# Side-chain replacements in a nanobody against ribosomal protein uL29

The target was the large ribosomal subunit protein uL29 from a Planctomycetota bacterium.

Target sequence: MKIDEIDSKTDSELAYDLGQMRKELFDLRFSAVAGSSSNTAQIKVIRRSIARVHTVLHERRSGIHGKAPKQ

Starting nanobody, numbered sequentially along its chain: QVQLQESGGGLVQAGGSLRLSCAASGQTSSLYTMGWFRQAPGKEREFVALILLRLGIAYYADSVQGRFTISRDNAETTVYLQMNSLKPEDTAVYYCAAAGKRAYTSEGEYDYWGQGTQVTVSS

The predicted pose of the binder on its target:
Amino acid sequence: MKIDEIDSKTDSELAYDLGQMRKELFDLRFSAVAGSSSNTAQIKVIRRSIARVHTVLHERRSGIHGKAPKQ
Amino acid sequence: QVQLQESGGGLVQAGGSLRLSCAASGQTSSLYTMGWFRQAPGKEREFVALILLRLGIAYYADSVQGRFTISRDNAETTVYLQMNSLKPEDTAVYYCAAAGKRAYTSEGEYDYWGQGTQVTVSS
Repeated sequence: MKIDEIDSKTDSELAYDLGQMRKELFDLRFSAVAGSSSNTAQIKVIRRSIARVHTVLHERRSGIHGKAPKQ
Repeated sequence: QVQLQESGGGLVQAGGSLRLSCAASGQTSSLYTMGWFRQAPGKEREFVALILLRLGIAYYADSVQGRFTISRDNAETTVYLQMNSLKPEDTAVYYCAAAGKRAYTSEGEYDYWGQGTQVTVSS
């Protein structure tokens, strides 16, 4: 998920997306069909996206970088 | 009720590129997964690519990895398949598919289907 997409979403939308990304990550790690190079690359992408969303939500709660809660 | 309309198919030389589009209409807010399948003559329909519309996460069949890119528009109602470095083996009818749930590579997981668009790659 690109930073522009994250910035455009409300706090509630991002919280929902976090839940969905964690579920996706769990499925990729526990898949019996795991082991393709695309799965490994997607695990990295999802982990990065989760970290970015966490950072944005933290900034919004704390008022860092001119951010604020978004509804 | 969701309707899918493919476009962009045609004849292209090996090594060339083609971009397919699939526009969804109707109750599109219920969609979660969209993807592409293809069927070559005499073969079973096979998975090509999918995208999770809300998350923007994409998955590809091994045979197209690195050559094909699935993307979606900002409204999350149209998906695209950019096909690069096309091979004669890519010749097939390409079908757009959609589901209201997280779907993977099995065609039975998809509830809505387009009519298909022919892609022919000449050598």

All structures and binding outcomes described here came from computation, and none was measured.

Candidate 1. If Ala58Leu were made in the nanobody's CDR2, the prediction ran, binding would probably be compromised. Ala58 had formed a hydrogen bond to target Gln42 through its backbone, and the leucine variant could not be placed reliably on the target. Leucine has the same backbone groups, so its extra bulk may have been the difficulty. The starting design remained the parent sequence.

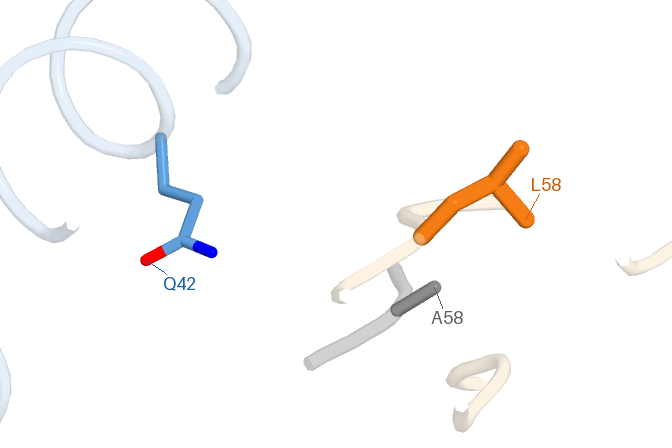
Ala58Leu beside target Gln42, with the old side chain in gray, the new one in orange and the target in blue. Each close-up shows one of several predicted models, with close polar atoms joined by dashes; only those that persist from model to model count as bonds in the text.

Candidate 2. Here Leu55Ser was examined, and predicted binding was greatly diminished by it. Leu55, also in CDR2, had rested against target Asp17, Gln20 and Met21, whereas no dependable complex emerged with serine. A small polar side chain was probably unable to cover this stretch of helix, and leucine was kept.

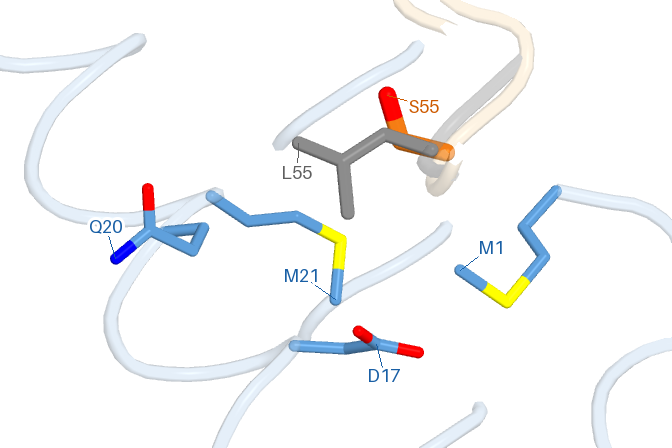
Leu55Ser laid onto the parent's pose, with target Met1, Asp17, Gln20 and Met21.

Candidate 3. The Leu52Arg variant was predicted to bind more tightly than the parent sequence. Leucine at this CDR2 position had simply lain against target Glu24. Arginine preserved that contact and added a salt bridge, which suggested that the acidic side chain was better served by a positive partner. Elsewhere, binder Arg102 gained packing with target Lys23 and a salt bridge to Asp27, while binder Tyr59 ceased to pack against Glu24. Arg52 was carried forward.

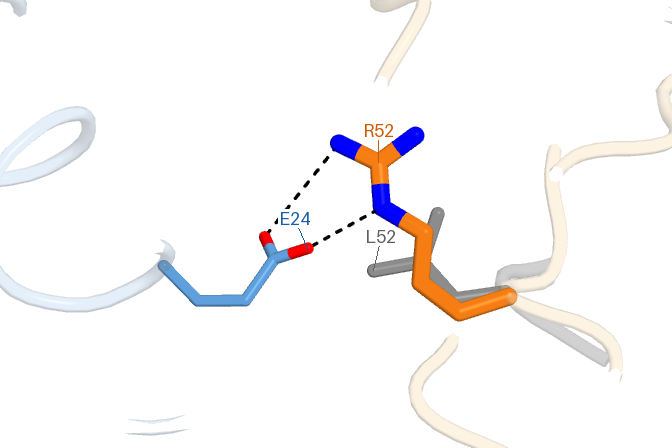
Leu52Arg beside target Glu24.

Candidate 4. As for Tyr32His in CDR1, modelled binding was much like that of the parent sequence. Histidine reproduced the tyrosine's hydrogen bond to target Gln20, one polar ring standing in for another. New packing of binder Tyr59 against target Glu24, and of binder Tyr104 against target Val33, brought no clear advantage, and Tyr32 stayed.

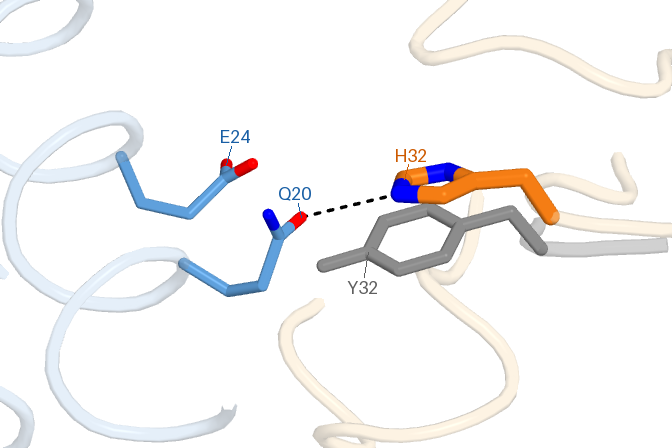
Tyr32His with target Gln20 and Glu24.

Candidate 5. When Arg52Asn was put into the binder, predicted affinity fell sharply. Arginine had offered target Glu24 both packing and a salt bridge, and with asparagine the binding geometry became uncertain. A short, neutral amide presumably supplied neither the reach nor the charge. The replacement was discarded.

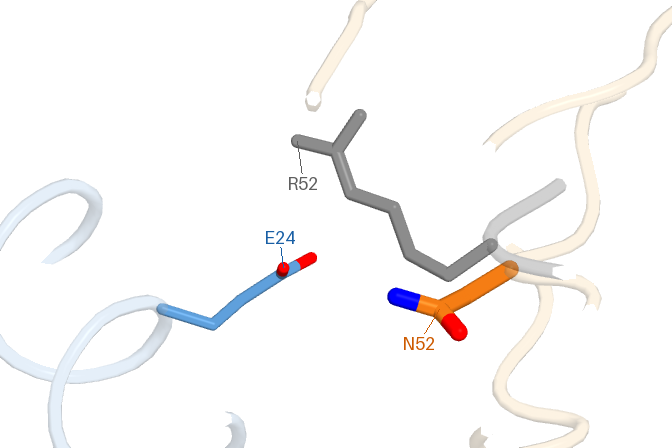
Arg52Asn beside target Glu24.

Candidate 6. Were Arg52Val made, binding would be expected to suffer. Valine only grazed target Glu24 and could not form the arginine's salt bridge. Binder Tyr104 picked up a hydrogen bond to target Asp27 and contact with Val33, but these apparently did not make up the loss. Arg52 was retained.

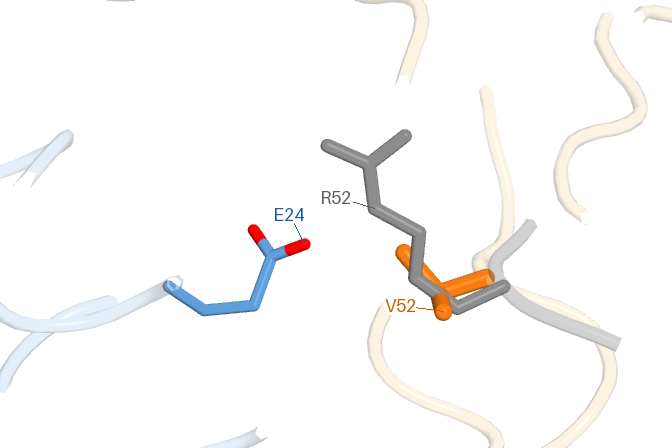
Arg52Val beside target Glu24.

Candidate 7. Tyr32Asp was examined next, and computed binding was essentially unaffected. The tyrosine's hydrogen bond to target Gln20 gave way to a marginal contact, while binder Ile57 came to lie against target Glu24. That hydrogen bond therefore seemed to contribute little in this parent sequence, which went on unchanged.

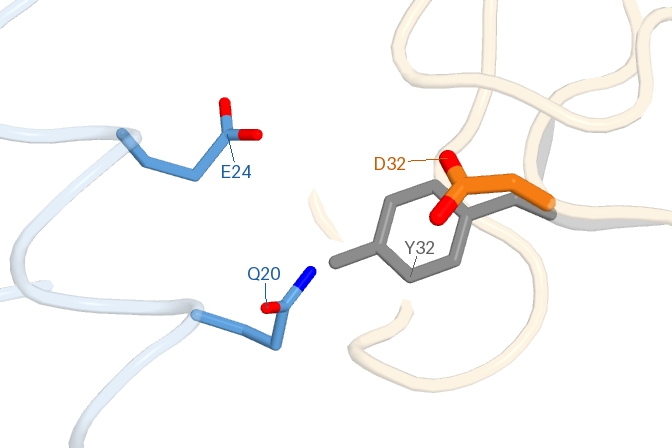
Tyr32Asp with target Gln20 and Glu24.

Candidate 8. The complex with the Arg102His variant, altered in CDR3, was predicted to be less tight than that of the parent sequence. Arginine had lain along target Lys23 and Glu24, hydrogen-bonded to the Lys23 backbone and formed a salt bridge with Asp27. Histidine still touched Lys23 and made hydrogen bonds to target Gln20 and Glu24, and binder Tyr59 regained its packing against Glu24. The new contacts appeared to be worth less than those given up, and histidine was not adopted.

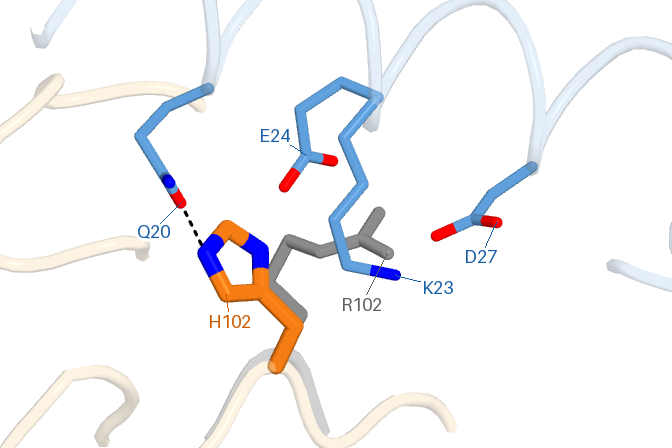
Arg102His with target Gln20, Lys23, Glu24 and Asp27.

Candidate 9. With regard to Tyr59His in CDR2, the modelled binder held the target more loosely. Both rings packed against target Leu28 and Gln42, but only tyrosine formed a hydrogen bond to target Glu24. The shorter histidine probably could not span both sites, and it also offered less nonpolar surface. Tyr59 was kept.

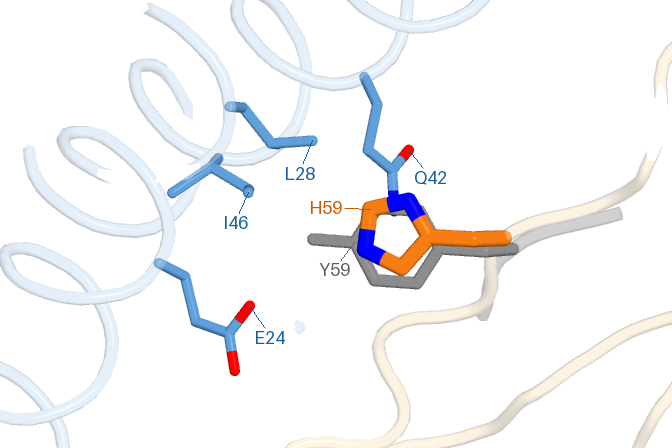
Tyr59His with target Glu24, Leu28, Gln42 and Ile46.

Candidate 10. If Arg52Tyr were introduced, binding would, by prediction, be severely compromised. The variant yielded no trustworthy arrangement on the target. A broad, neutral ring could not replace the salt bridge to target Glu24 and may have fitted poorly where the flexible arginine had lain. Arginine, which had now outperformed leucine, asparagine, valine and tyrosine, stayed.

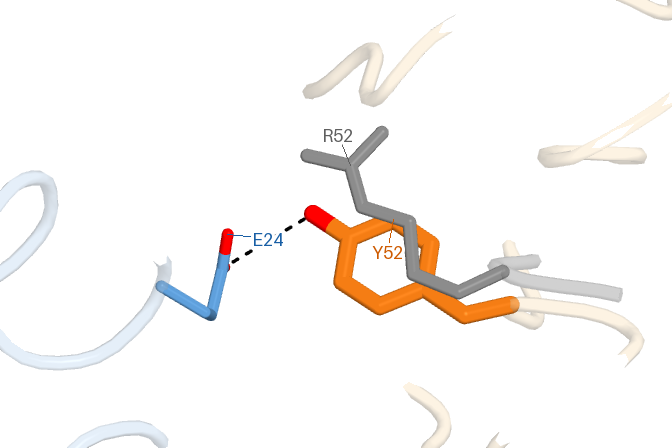
Arg52Tyr beside target Glu24.

Candidate 11. Here the replacement was Arg54Tyr in CDR2, and it greatly diminished predicted binding. Arg54 had formed a salt bridge with target Asp17, leaned on Tyr16 and used its backbone to hydrogen-bond to Lys9. The tyrosine variant could not be positioned with confidence, so the loss of charge could not be distinguished from a poor fit of the rigid ring. It was set aside.

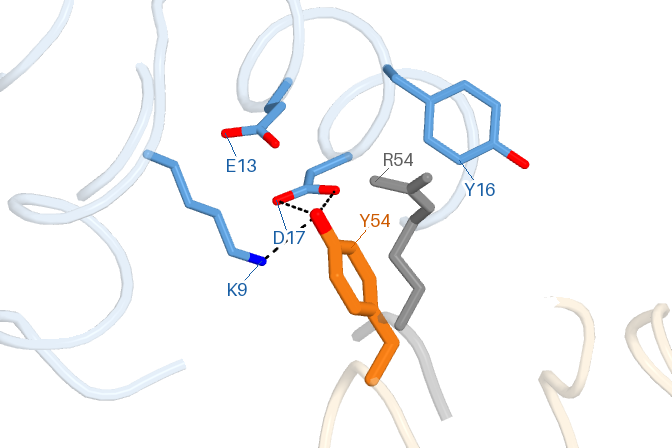
Arg54Tyr with target Lys9, Glu13, Tyr16 and Asp17.

Candidate 12. The Leu55Ile variant was computed to bind about as tightly as the parent sequence. Isoleucine covered the same target residues as leucine, namely Asp17, Gln20 and Met21. Taken with the serine result, this suggested that nonpolar bulk mattered more here than the position of the branch. The parent sequence was left as it was.

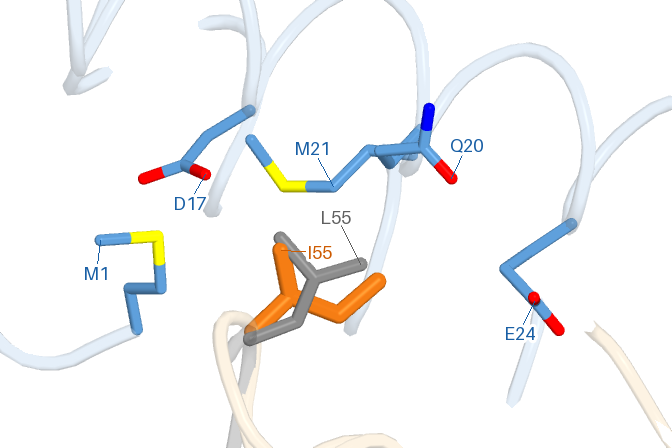
Leu55Ile with target Met1, Asp17, Gln20, Met21 and Glu24.

Candidate 13. In the case of Leu55Phe, the binder was predicted to hold the target more tightly. Phenylalanine kept the contacts with target Asp17, Gln20 and Met21 and extended them to Glu24, so the larger ring plausibly buried more of the helix. Other contacts adjusted as well. Binder Tyr32 moved its hydrogen bond from target Gln20 to Glu24, and binder Arg52 gained a salt bridge to target Asp27. Binder Ile57 lost contact with target Ile46, and binder Tyr59 lost its hydrogen bond to Glu24, which was evidently dispensable in this setting. Phe55 joined Arg52 in the parent sequence.

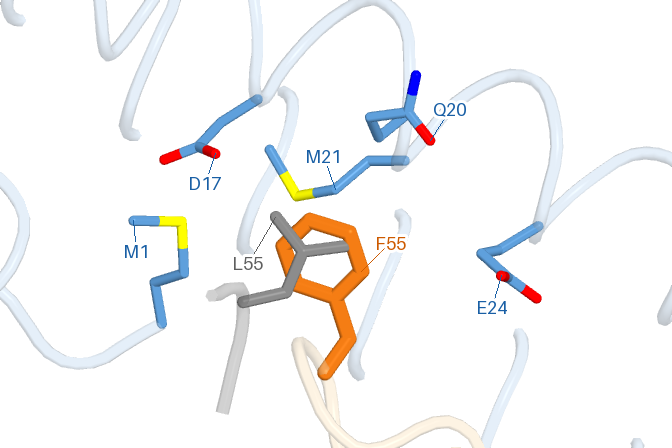
Leu55Phe with target Met1, Asp17, Gln20, Met21 and Glu24.

Candidate 14. When Ile57Gly was placed in CDR2, expected affinity dropped steeply. Isoleucine had sat against target Glu24 and Leu28, and without it no convincing complex was obtained. Glycine removes the side chain and frees the backbone, and either effect could have unsettled a loop that made so much of the contact. Ile57 was retained.

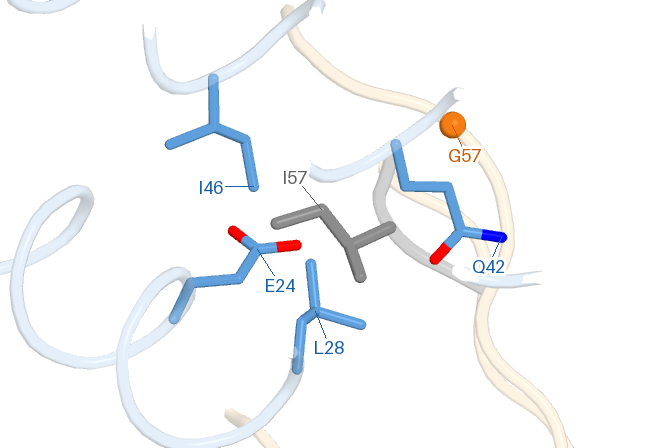
Ile57Gly with target Glu24, Leu28, Gln42 and Ile46.

Candidate 15. Were Arg54Met made in this parent sequence, binding would be expected to weaken greatly. Arginine had packed against target Tyr16 and paired with Asp17, despite lying near the like charge of target Lys9. The methionine variant had no well-defined placement. Since methionine is long and flexible but neutral, the interface as it then stood may have depended on the salt bridge. Arg54 stayed.

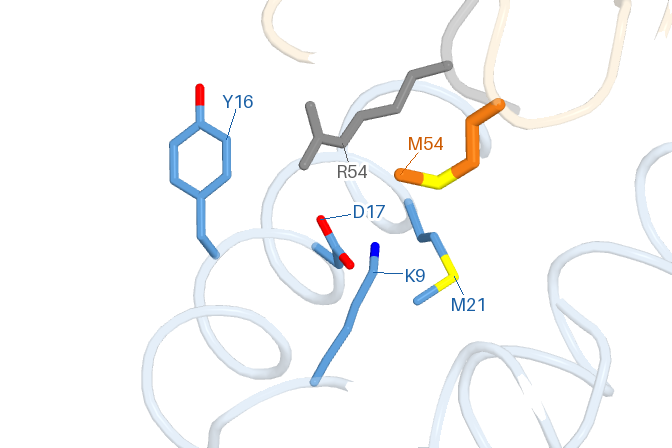
Arg54Met with target Lys9, Tyr16, Asp17 and Met21.

Candidate 16. Here Arg102Thr was examined, and predicted binding was enhanced by it. Arginine had paired with target Asp27 but also lay close to the positive Lys23. Threonine gave up both interactions, kept the packing against target Lys23 and Glu24, and formed hydrogen bonds to target Gln20 and Lys23 through its backbone, with further bonds to the side chain and backbone of Gln20. The binder also shifted on the target. Its Tyr32 left Glu24 to lie against target Tyr16 and Gln20 and hydrogen-bond to Asp17, and its Arg52 lost the salt bridge to Glu24. A small polar residue may have let CDR3 settle closely against the helix, although the gain could not be assigned to any one contact. Thr102 was carried forward.

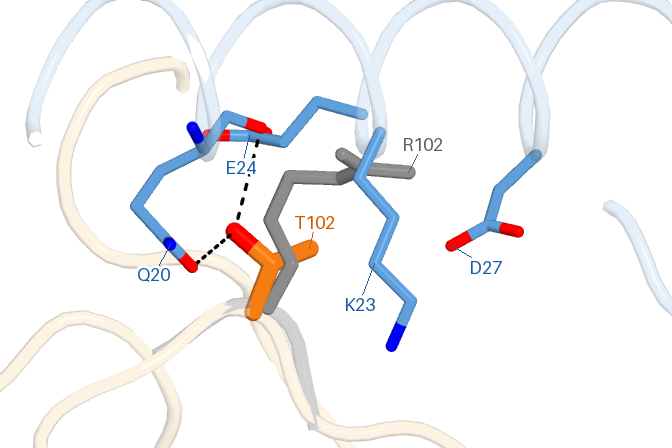
Arg102Thr, with the earlier binder laid onto the new pose, beside target Gln20, Lys23, Glu24 and Asp27.

Candidate 17. The modelled complex of the Thr102Leu variant was far less tight than that of the parent sequence. Leucine touched target Gln20, Lys23 and Glu24 but made none of the threonine's hydrogen bonds, and the backbone of binder Gly100 lost its bond to target Tyr16. The return of the salt bridge between binder Arg52 and target Glu24 did not compensate. This site seemed to reward a close, hydrogen-bonded fit over nonpolar bulk, and Thr102 was kept.

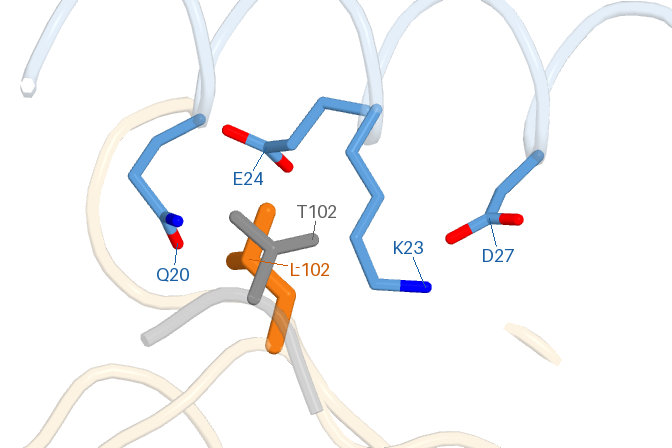
Thr102Leu with target Gln20, Lys23, Glu24 and Asp27.

Candidate 18. As for Arg54Met, now tried alongside Thr102, predicted binding was about the same as that of the parent sequence. In the shifted pose, arginine had packed against target Met1 and Met21 and formed salt bridges with Glu5 and Asp17, while remaining near Lys9. Methionine lay against target Met1, Asp17 and Met21. At target Glu24, binder Arg52 regained its salt bridge and Ile57 gained contact, while Phe55 and Thr102 lost theirs. Binder Tyr59 also lost a hydrogen bond to the backbone of target Leu28. Nonpolar packing and relief from repulsion may have offset the missing charge pairs, which would explain why a replacement so costly in candidate 15 was tolerated here. It was not adopted.

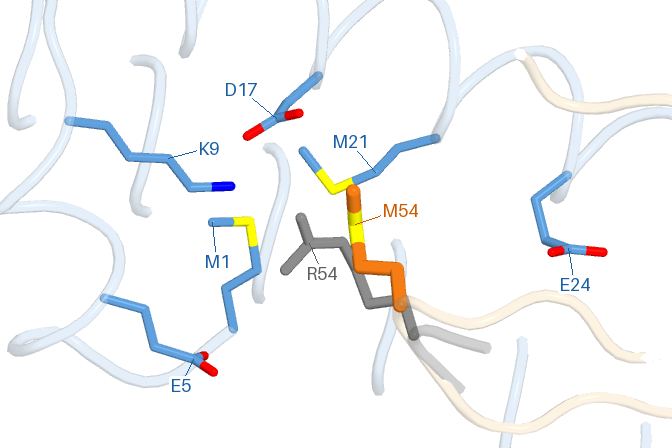
Arg54Met with target Met1, Glu5, Lys9, Asp17, Met21 and Glu24.

The best design overall was candidate 16, Leu52Arg/Leu55Phe/Arg102Thr. It was predicted to bind far better than the starting nanobody, and its interface was modelled with confidence.

Final sequence: QVQLQESGGGLVQAGGSLRLSCAASGQTSSLYTMGWFRQAPGKEREFVALIRLRFGIAYYADSVQGRFTISRDNAETTVYLQMNSLKPEDTAVYYCAAAGKTAYTSEGEYDYWGQGTQVTVSS

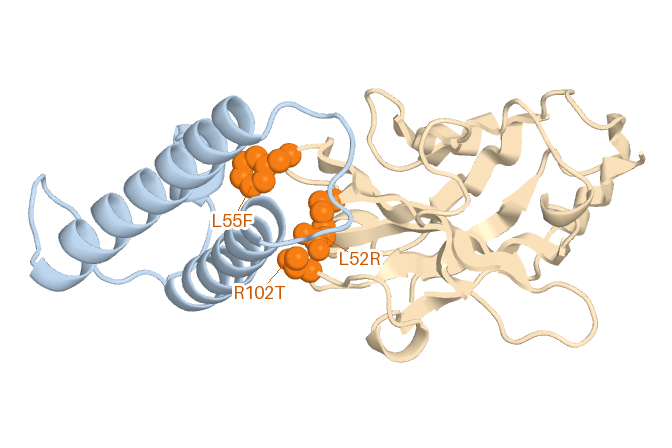
The whole final complex, with the target in pale blue, the binder in pale orange and the side chains of Leu52Arg/Leu55Phe/Arg102Thr as orange spheres.

The predictions favored a binder that met the target's helices mainly through CDR2 and CDR3. At binder position 52 they favored a long, positive side chain facing target Glu24 and Asp27. Position 55 called for nonpolar bulk, best supplied by phenylalanine, which in the final complex lay against target Met21, Glu24, Val45, Ile46 and Ser49. Beside it, binder Ile57 covered target Leu28 and Gln42, and binder Tyr59 reached target Val33 and the Leu28 backbone. In CDR3, a small hydrogen-bonding threonine at position 102 best suited target Gln20 and Lys23, flanked by binder Gly100 at target Tyr16 and binder Tyr104 at target Ser31 and Val33.

Binder position 32 was tolerant where it was tested. Arginine was the dependable choice at position 54, opposite target Asp17, and methionine matched it only after the pose had shifted. The predictions argued against neutral residues at 52, tyrosine at 54, serine at 55, glycine at 57, leucine at 58, histidine at 59, and histidine or leucine at 102, each judged in the parent sequence in which it was tried.